# Mutational analysis of a nanobody designed against a DUF4242 domain-containing protein

The target was a DUF4242 domain-containing protein from a Dehalococcoidia bacterium.

Target sequence: MPLYRIRRDVGEISQEDLDAASFRAIVCAPQFPGLKWVRSYWDRFGGRLDCIYEAVNAEQLEEHARVSRIPCDEVSEVTEMLPDTYLHG

Starting nanobody (VHH), numbered sequentially along the chain: QVQLVESGGGLVQAGGSLRLSCAASGSIPSNNIRGWYRQAPGKQRELVAAIDSSGLIYYADSVKGRFTISRDNAKNTVYLQMNSLKPGDTAVYYCNLLQFRGGRMFVYWGQGTQVTVSS

Folding the sequences together gives this model.
């Protein structure tokens, strides 16, 4: 399953609003077979989220964002790199 | 193991009401999300409403103000009160239960109940 990074420009979002957005993301996900939220990183001072998802394609993630009413400012296919992959062992 | 059984579907005139029920049985986790989804012929399944164990609720825009989700934890049952029904609400309605374990989401689906709204 391809892996994507989504940049979301959220600005000065409160924890309460972020929790509500996260709930929407979770409950909208079952509409999209193969779509799986993996993890997110919240840059509070920069007002940005970076969300890591598995999905069939970028269009699926754009539609998920529209249905869940969450910002979707950039979607990029990415490859995960882990230190363990580069260890001889 | 979780099993879900929907009931309460049927044929109703436009403007009418129906109440759907979804009873859960088996090993039901205390922290879960219950949802209602619907699928009309030739369309993708879409979220209608969801409620978590703390009472946080979400409604699709198309049903806000007309549908009400609620849960009865003693009966392990979630309800969807559907008022002011329109022909566009015609679909098979599915309930589900979302559980998170080790950061992974597990989804259990009911078998569905038909709702038909005639003009």
């Amino acid at each position: 399953m391809p892996l994507y990074r989504i940049r979301r420009d959220v600005g000065e979002i409160s924890q309460e609003d972020l929790d509500a957005a996260s709930f929407r993301a979770i409950v909208c996900a079952p509409q999209f077979p193969g779509l799986k939220w993996v993890r997110s990183y919240w840059d509070r001072f920069g007002g940005r989220l970076d969300c890591i998802y598995e999905a069939v394609n970028a269009e699926q993630l754009e539609e998920h964002a529209r249905v869940s009413r969450i910002p979707c400012d950039e979607v990029s296919e990415v490859t995960e790199m882990l230190p363990d992959t580069y260890l001889h062992g | 193991q979780v099993q879900l059984v929907e009931s309460g579907g049927g044929l109703v005139q436009a403007g009418g009401s129906l109440r759907l029920s979804c009873a859960a049985s088996g090993s039901i986790p205390s922290n879960n999300i219950r949802g209602w989804y619907r699928q009309a012929p030739g369309k993708q399944r879409e979220l209608v409403a969801a409620i978590d164990s703390s009472g946080l609720i979400y409604y699709a825009d198309s049903v806000k103000g007309r549908f009400t989700i609620s849960r009865d934890n003693a009966k392990n049952t979630v309800y969807l009160q559907m008022n002011s029904l329109k022909p566009g609400d015609t679909a098979v309605y599915y309930c589900n239960l979302l559980q998170f374990r080790g950061g992974r989401m597990f989804v259990y689906w009911g078998q569905g109940t038909q709702v038909t709204v005639s003009s």

All structures and effects on binding were computed rather than measured, and are at best reasonable estimates.

## 1. I33W

Carrying I33W, the binder was predicted to interact with the target far more weakly than the reference (the best design so far, here the starting nanobody). I33 in CDR1 had rested against the target's helical residue F23, whereas the mutant could not be placed reliably. The bulky indole may not have fitted beside that ring.

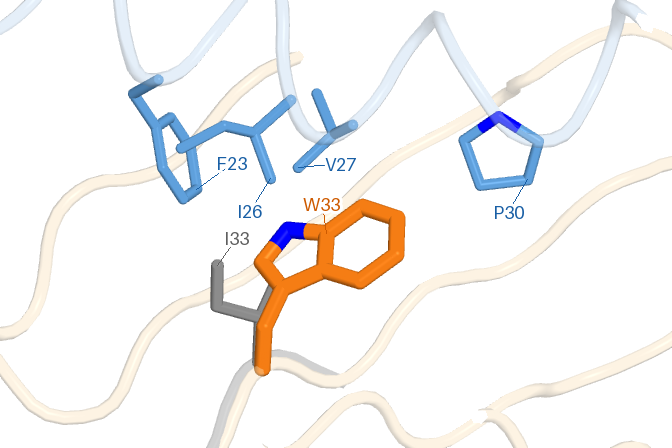
I33W laid onto the reference pose, with the old side chain in gray, the new one in orange and target F23, I26, V27 and P30 in blue. Only one of the repeated predictions is pictured each time, with dashes for its possible hydrogen bonds; the description keeps to bonds found in a majority of the models.

## 2. L56F and Y58T

The modelled interface after L56F and Y58T was much less stable. In the reference, both CDR2 residues met target F23, and Y58 also reached target R24 and V27. No dependable binding geometry emerged, leaving the effects of adding one ring and removing another unresolved.

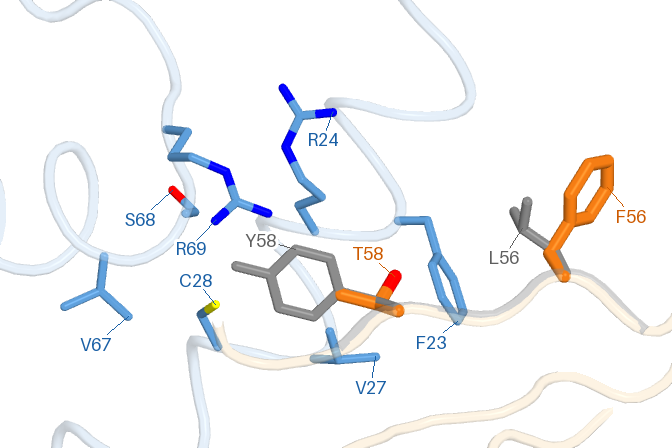
L56F and Y58T laid onto the reference pose near target F23, R24, V27 and R69.

## 3. L56E

The predicted affinity conferred by L56E exceeded that of the reference. Glutamate retained the leucine's contact with target F23, while binder Y37 lost its contact with target Q31. These changes did not explain the gain, although glutamate could plausibly offer its methylene groups to the ring while keeping its charge in water. This mutant became the reference.

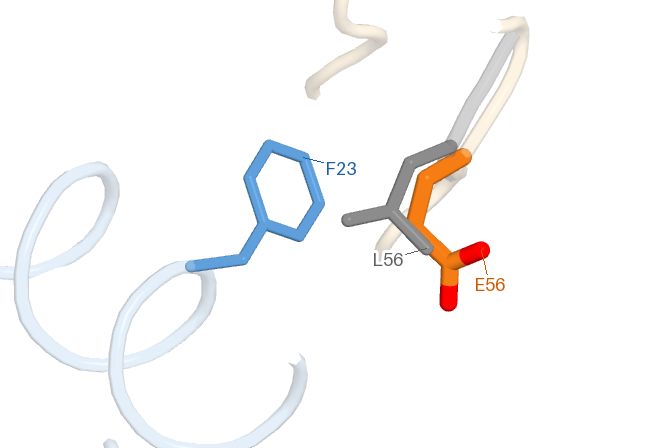
L56E beside target F23.

## 4. I51L and D52W

Upon introduction of I51L and D52W, the complex was predicted to form less readily. CDR2 position 51 still only grazed target F23, and W52 lay against that ring as D52 had. Binder L47 gained packing against target Q31. Tryptophan may have been too large, but its effect was not separated from that of I51L.

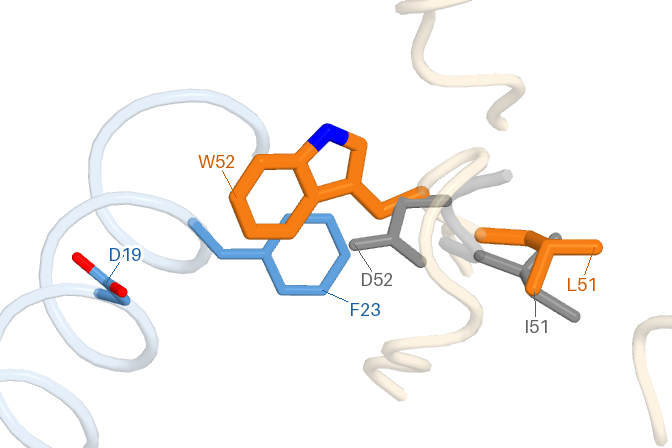
I51L and D52W near target D19 and F23.

## 5. D52N and Y58T

In the calculations, D52N with Y58T appeared roughly neutral. N52 preserved the contact with target F23. In the current reference, Y58 touched target F23, R24, V27 and R69 and hydrogen-bonded to the backbone of target V67; threonine kept only F23. The salt bridge from binder D61 to target R69 also disappeared, suggesting that these lost interactions were dispensable. Neither mutation was retained.

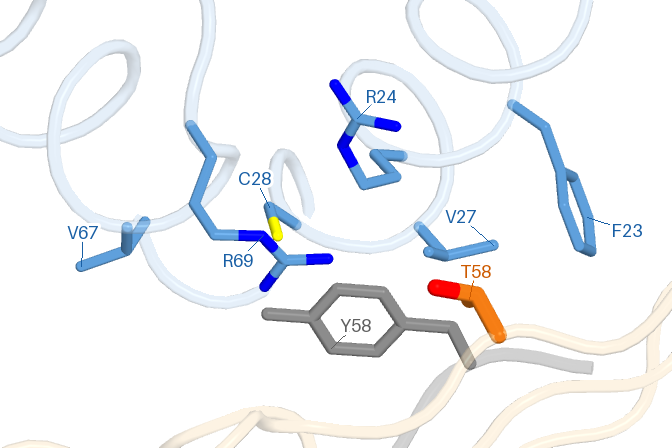
Y58T with target F23, R24, V27, V67 and R69.

## 6. A50L, D52T and Y59R

With A50L, D52T and Y59R, the binder's computed interaction was far weaker than that of the reference, and its placement was uncertain. Previously, A50 had contacted target V27, D52 had met target F23, and Y59 had brushed target R69. Crowding by L50 or repulsion between the arginines could have contributed, but neither was tested separately.

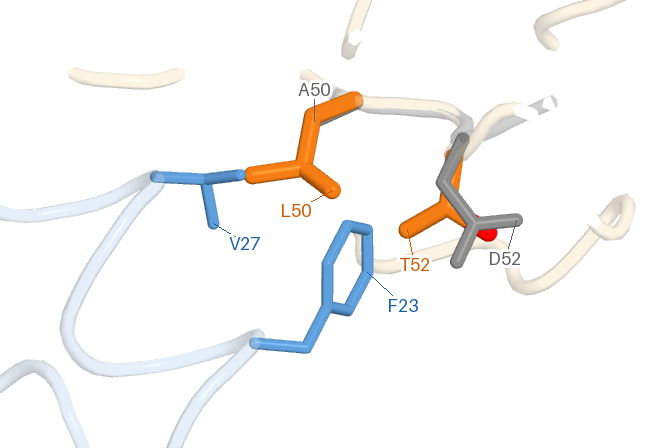
A50L and D52T laid onto the reference pose beside target F23 and V27.

## 7. Y58T

After Y58T alone, the modelled interface was about as stable as before. Threonine again kept only the contact with target F23, and binder R45 gained a backbone hydrogen bond to target Q31. The tyrosine thus seemed to contribute little despite its reach, which cast suspicion on L56F in mutant 2, albeit in a different background. The reference was unchanged.

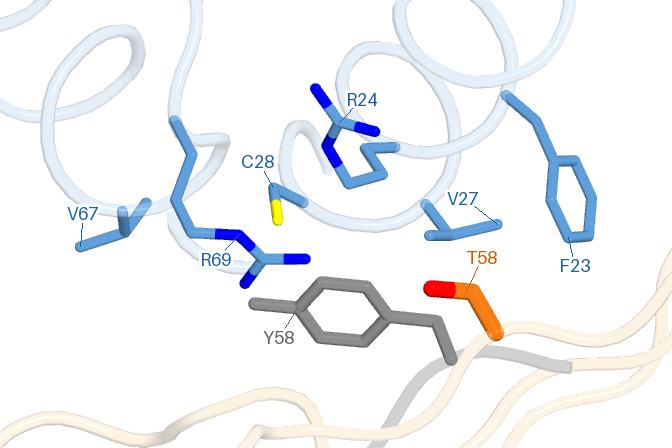
Y58T alongside target F23, R24, V27, V67 and R69.

## 8. A50L, Y58W and N96F

The affinity expected from A50L, Y58W and N96F trailed far behind that of the reference, and no credible complex was obtained. Each mutation enlarged a side chain: A50 had sat against target V27, Y58 across target F23, R24, V27 and R69, and N96 at the edge of target P30. Overfilling was a plausible cause. A50L was shared with mutant 6, but was never isolated.

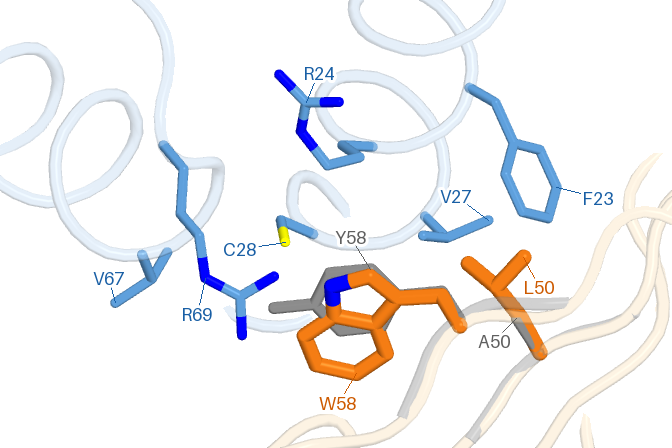
A50L and Y58W laid onto the reference pose near target F23, R24, V27 and R69.

## 9. D52K

With D52K, the complex was expected to form about as readily as the reference, which was kept. Lysine lay against target F23 just as aspartate had. Tolerance of this reversal suggested that charge mattered little here, consistent with an uncharged aromatic partner.

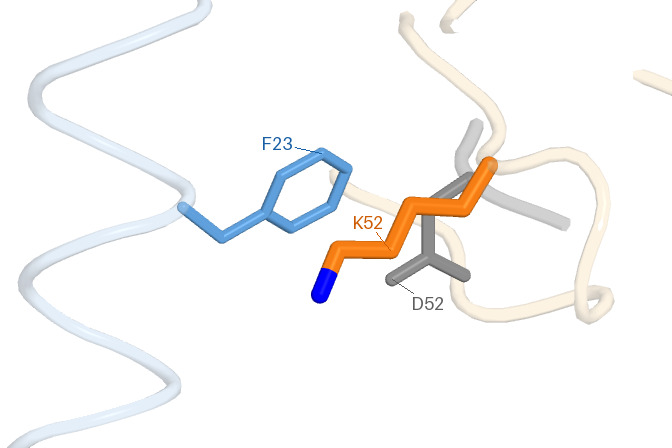
D52K beside target F23.

## 10. Y58T, L98F and M105L

According to the predictions, Y58T, L98F and M105L together appeared to boost binding. In CDR3, L98 had contacted target V27, whereas F98 spanned target I26, V27 and P30; position 105 remained marginal, near target I26. T58 kept only target F23, which binder A50 now also reached. Binder L47 lost its backbone hydrogen bond to target Q31, and binder R104 no longer lay near the similarly charged target K36.

Because Y58T alone had been neutral, aromatic coverage of the nonpolar patch by F98 was an attractive explanation, though it was not isolated. All three mutations were carried forward.

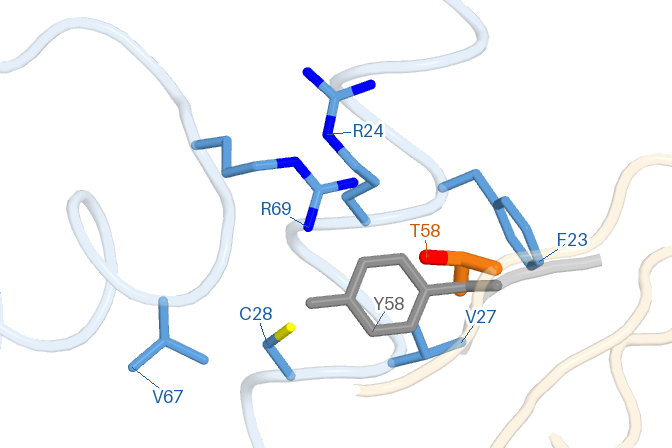
Y58T shown with target F23, R24, V27, V67 and R69.

## 11. I33L

Carrying I33L, the binder had a far weaker predicted interaction than the new reference. I33 had abutted target F23, but the leucine mutant found no well-defined position on the target. Since the two side chains share size and nonpolar character, the location of the branch probably mattered.

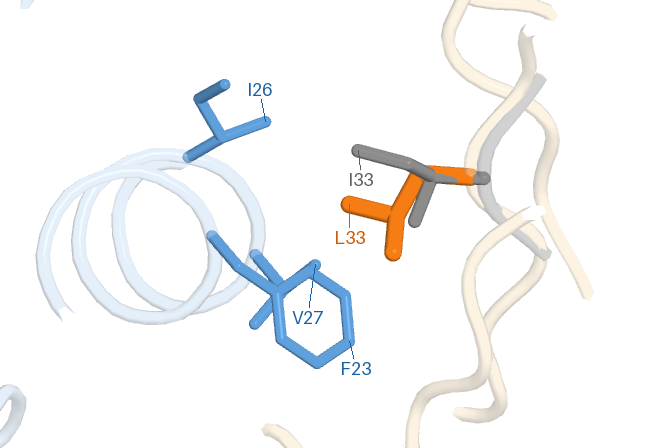
I33L laid onto the reference pose near target F23, I26 and V27.

## 12. E56R, I57V and F98S

The computed interface after E56R, I57V and F98S was much less stable. R56 kept target F23 and added target D19, position 57 stayed peripheral, and binder L47 regained its backbone hydrogen bond to target Q31. S98, however, made no persistent contact. Uncovering target I26, V27 and P30 probably contributed, although the charge reversal at position 56 could not be excluded.

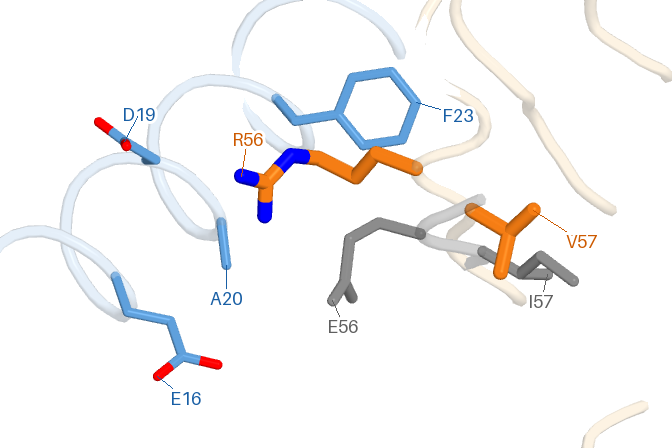
E56R and I57V near target E16, D19, A20 and F23.

## 13. I33V

The predicted affinity conferred by I33V fell below that of the reference. Valine still met target F23, and the backbone hydrogen bond from binder L47 to target Q31 returned. Valine shares isoleucine's β-branch but is one carbon shorter, so it may have preserved the fit only in part.

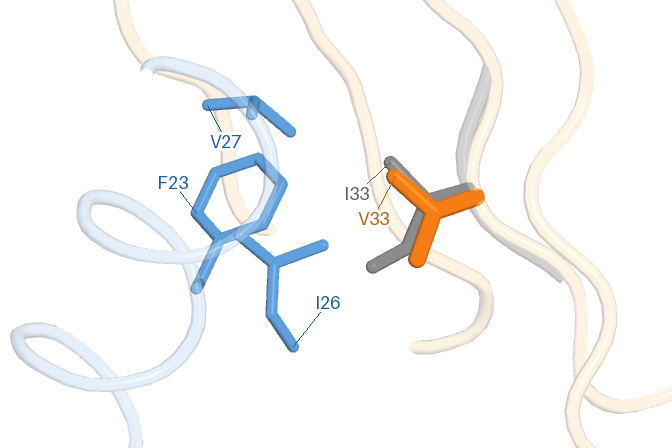
I33V beside target F23, I26 and V27.

## 14. I33A

Upon introduction of I33A, the complex was predicted to form far less readily. Alanine scarcely reached target F23, and recovery of the hydrogen bond from binder L47 to target Q31 did not compensate. The decline from isoleucine through valine to alanine suggested a space that needed filling.

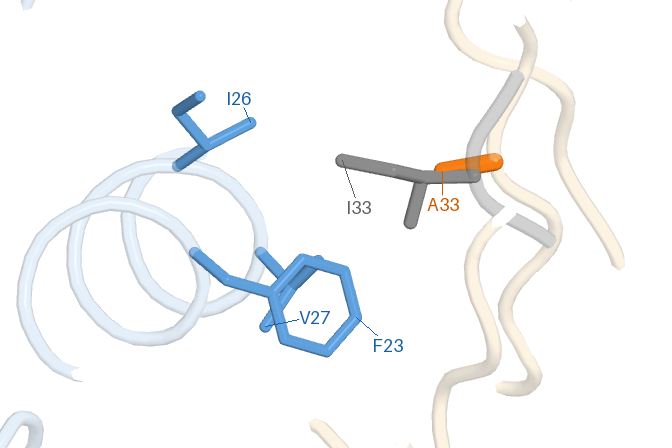
I33A beside target F23, I26 and V27.

## 15. I57E and F98L

In the calculations, I57E with F98L appeared to compromise binding. Position 57 remained at the fringe of target F23, while L98 only skimmed target I26 and P30 and no longer engaged V27. Binder A50 lost target F23, and binder L47 recovered its hydrogen bond to target Q31. This again supported a ring at position 98, although the added charge might also have been costly.

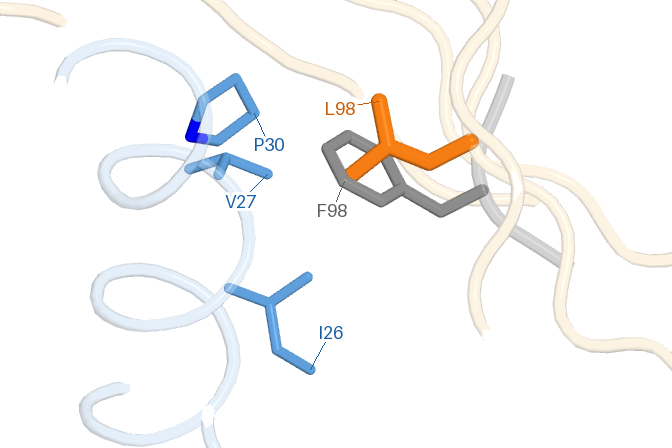
F98L with target I26, V27 and P30.

## 16. N96L

After N96L, the modelled interface was far less stable. N96, at the base of CDR3, had made only glancing contact with target P30, and the mutant gave no trustworthy binding geometry. So slight a contact did not explain the loss; the asparagine may have supported the loop's shape.

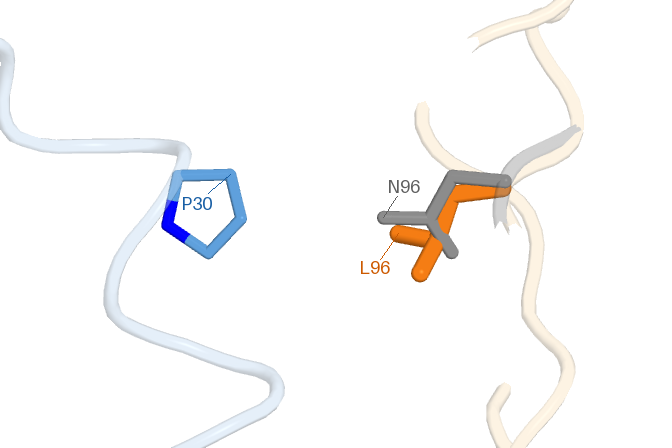
N96L laid onto the reference pose near target P30.

## 17. I33L, T58S and F100M

Bearing I33L, T58S and F100M, the binder was predicted to interact far more weakly than the reference and could not be positioned with confidence. I33 and T58 had both contacted target F23, while F100 had lightly touched target I26. I33L alone had caused a similarly large loss, so little could be inferred about the other mutations.

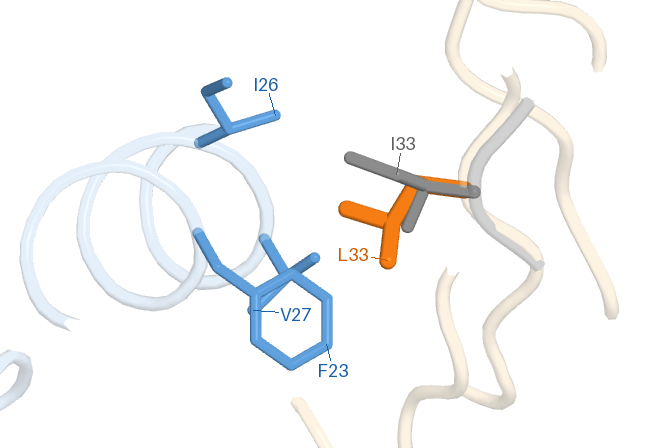
I33L laid onto the reference pose beside target F23, I26 and V27.

## 18. D52N and G103R

The computed affinity conferred by D52N and G103R surpassed that of the reference. N52 maintained the contact with target F23, and position 103 had no lasting target contact before or after. Elsewhere, binder E56 gained target A20, and binder L105 settled against target I26. Since D52N had seemed neutral in mutant 5, replacing the flexible glycine may have helped indirectly by shaping CDR3, but this was not tested alone. Both mutations were retained.

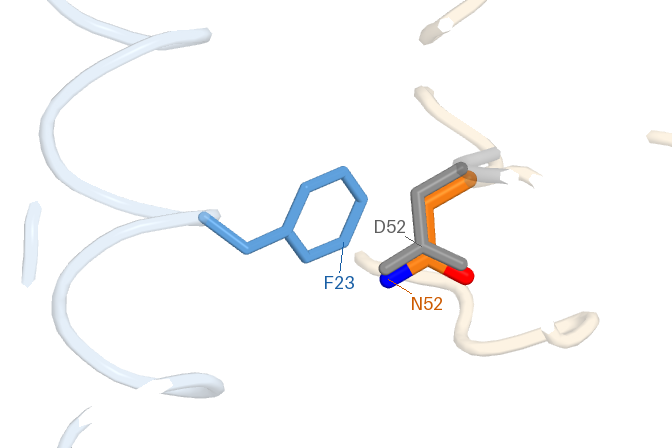
D52N beside target F23.

## Final design and target preferences

Mutant 18 was the best design overall, carrying D52N, L56E, Y58T, L98F, G103R and M105L. Its predicted binding was far better than that of the starting nanobody, and its interface was modelled with confidence.

Final sequence: QVQLVESGGGLVQAGGSLRLSCAASGSIPSNNIRGWYRQAPGKQRELVAAINSSGEITYADSVKGRFTISRDNAKNTVYLQMNSLKPGDTAVYYCNLFQFRGRRLFVYWGQGTQVTVSS

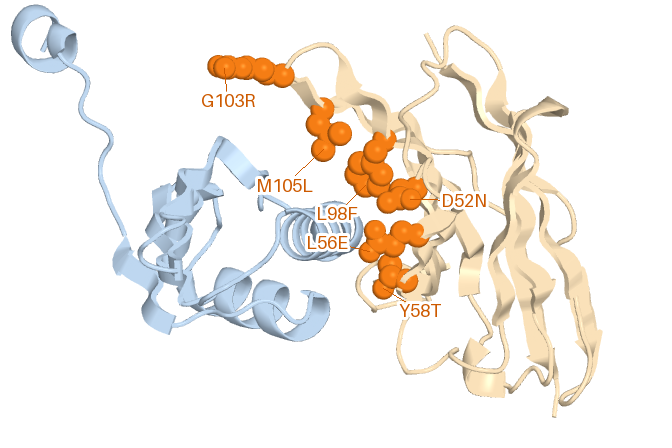
The final complex, with the target in pale blue, the binder in pale orange and side chains differing from the start as orange spheres.

The predictions favored closely fitted nonpolar coverage of the target's helical residues F23, I26, V27 and P30. On the binder, this meant isoleucine at position 33 against target F23 and, judging from combined mutations, phenylalanine at position 98 across the rest of the patch. Binder A50, F100 and L105 and framework residues Y37, L47 and W109 completed the surface, with Y37 hydrogen-bonding to the backbone of target V27.

Polar side chains suited the CDR2 positions around target F23. Glutamate was preferred to leucine at 56, aspartate, asparagine and lysine were tolerated at 52, and threonine sufficed at 58, where it finally hydrogen-bonded to target R69.

The predictions disfavored enlarging, shortening or rebranching binder I33, and replacing N96 with leucine. Less certainly, because these mutations came only in combination, they also argued against smaller residues at 98, leucine at 50, tryptophan at 52, and phenylalanine or arginine at 56.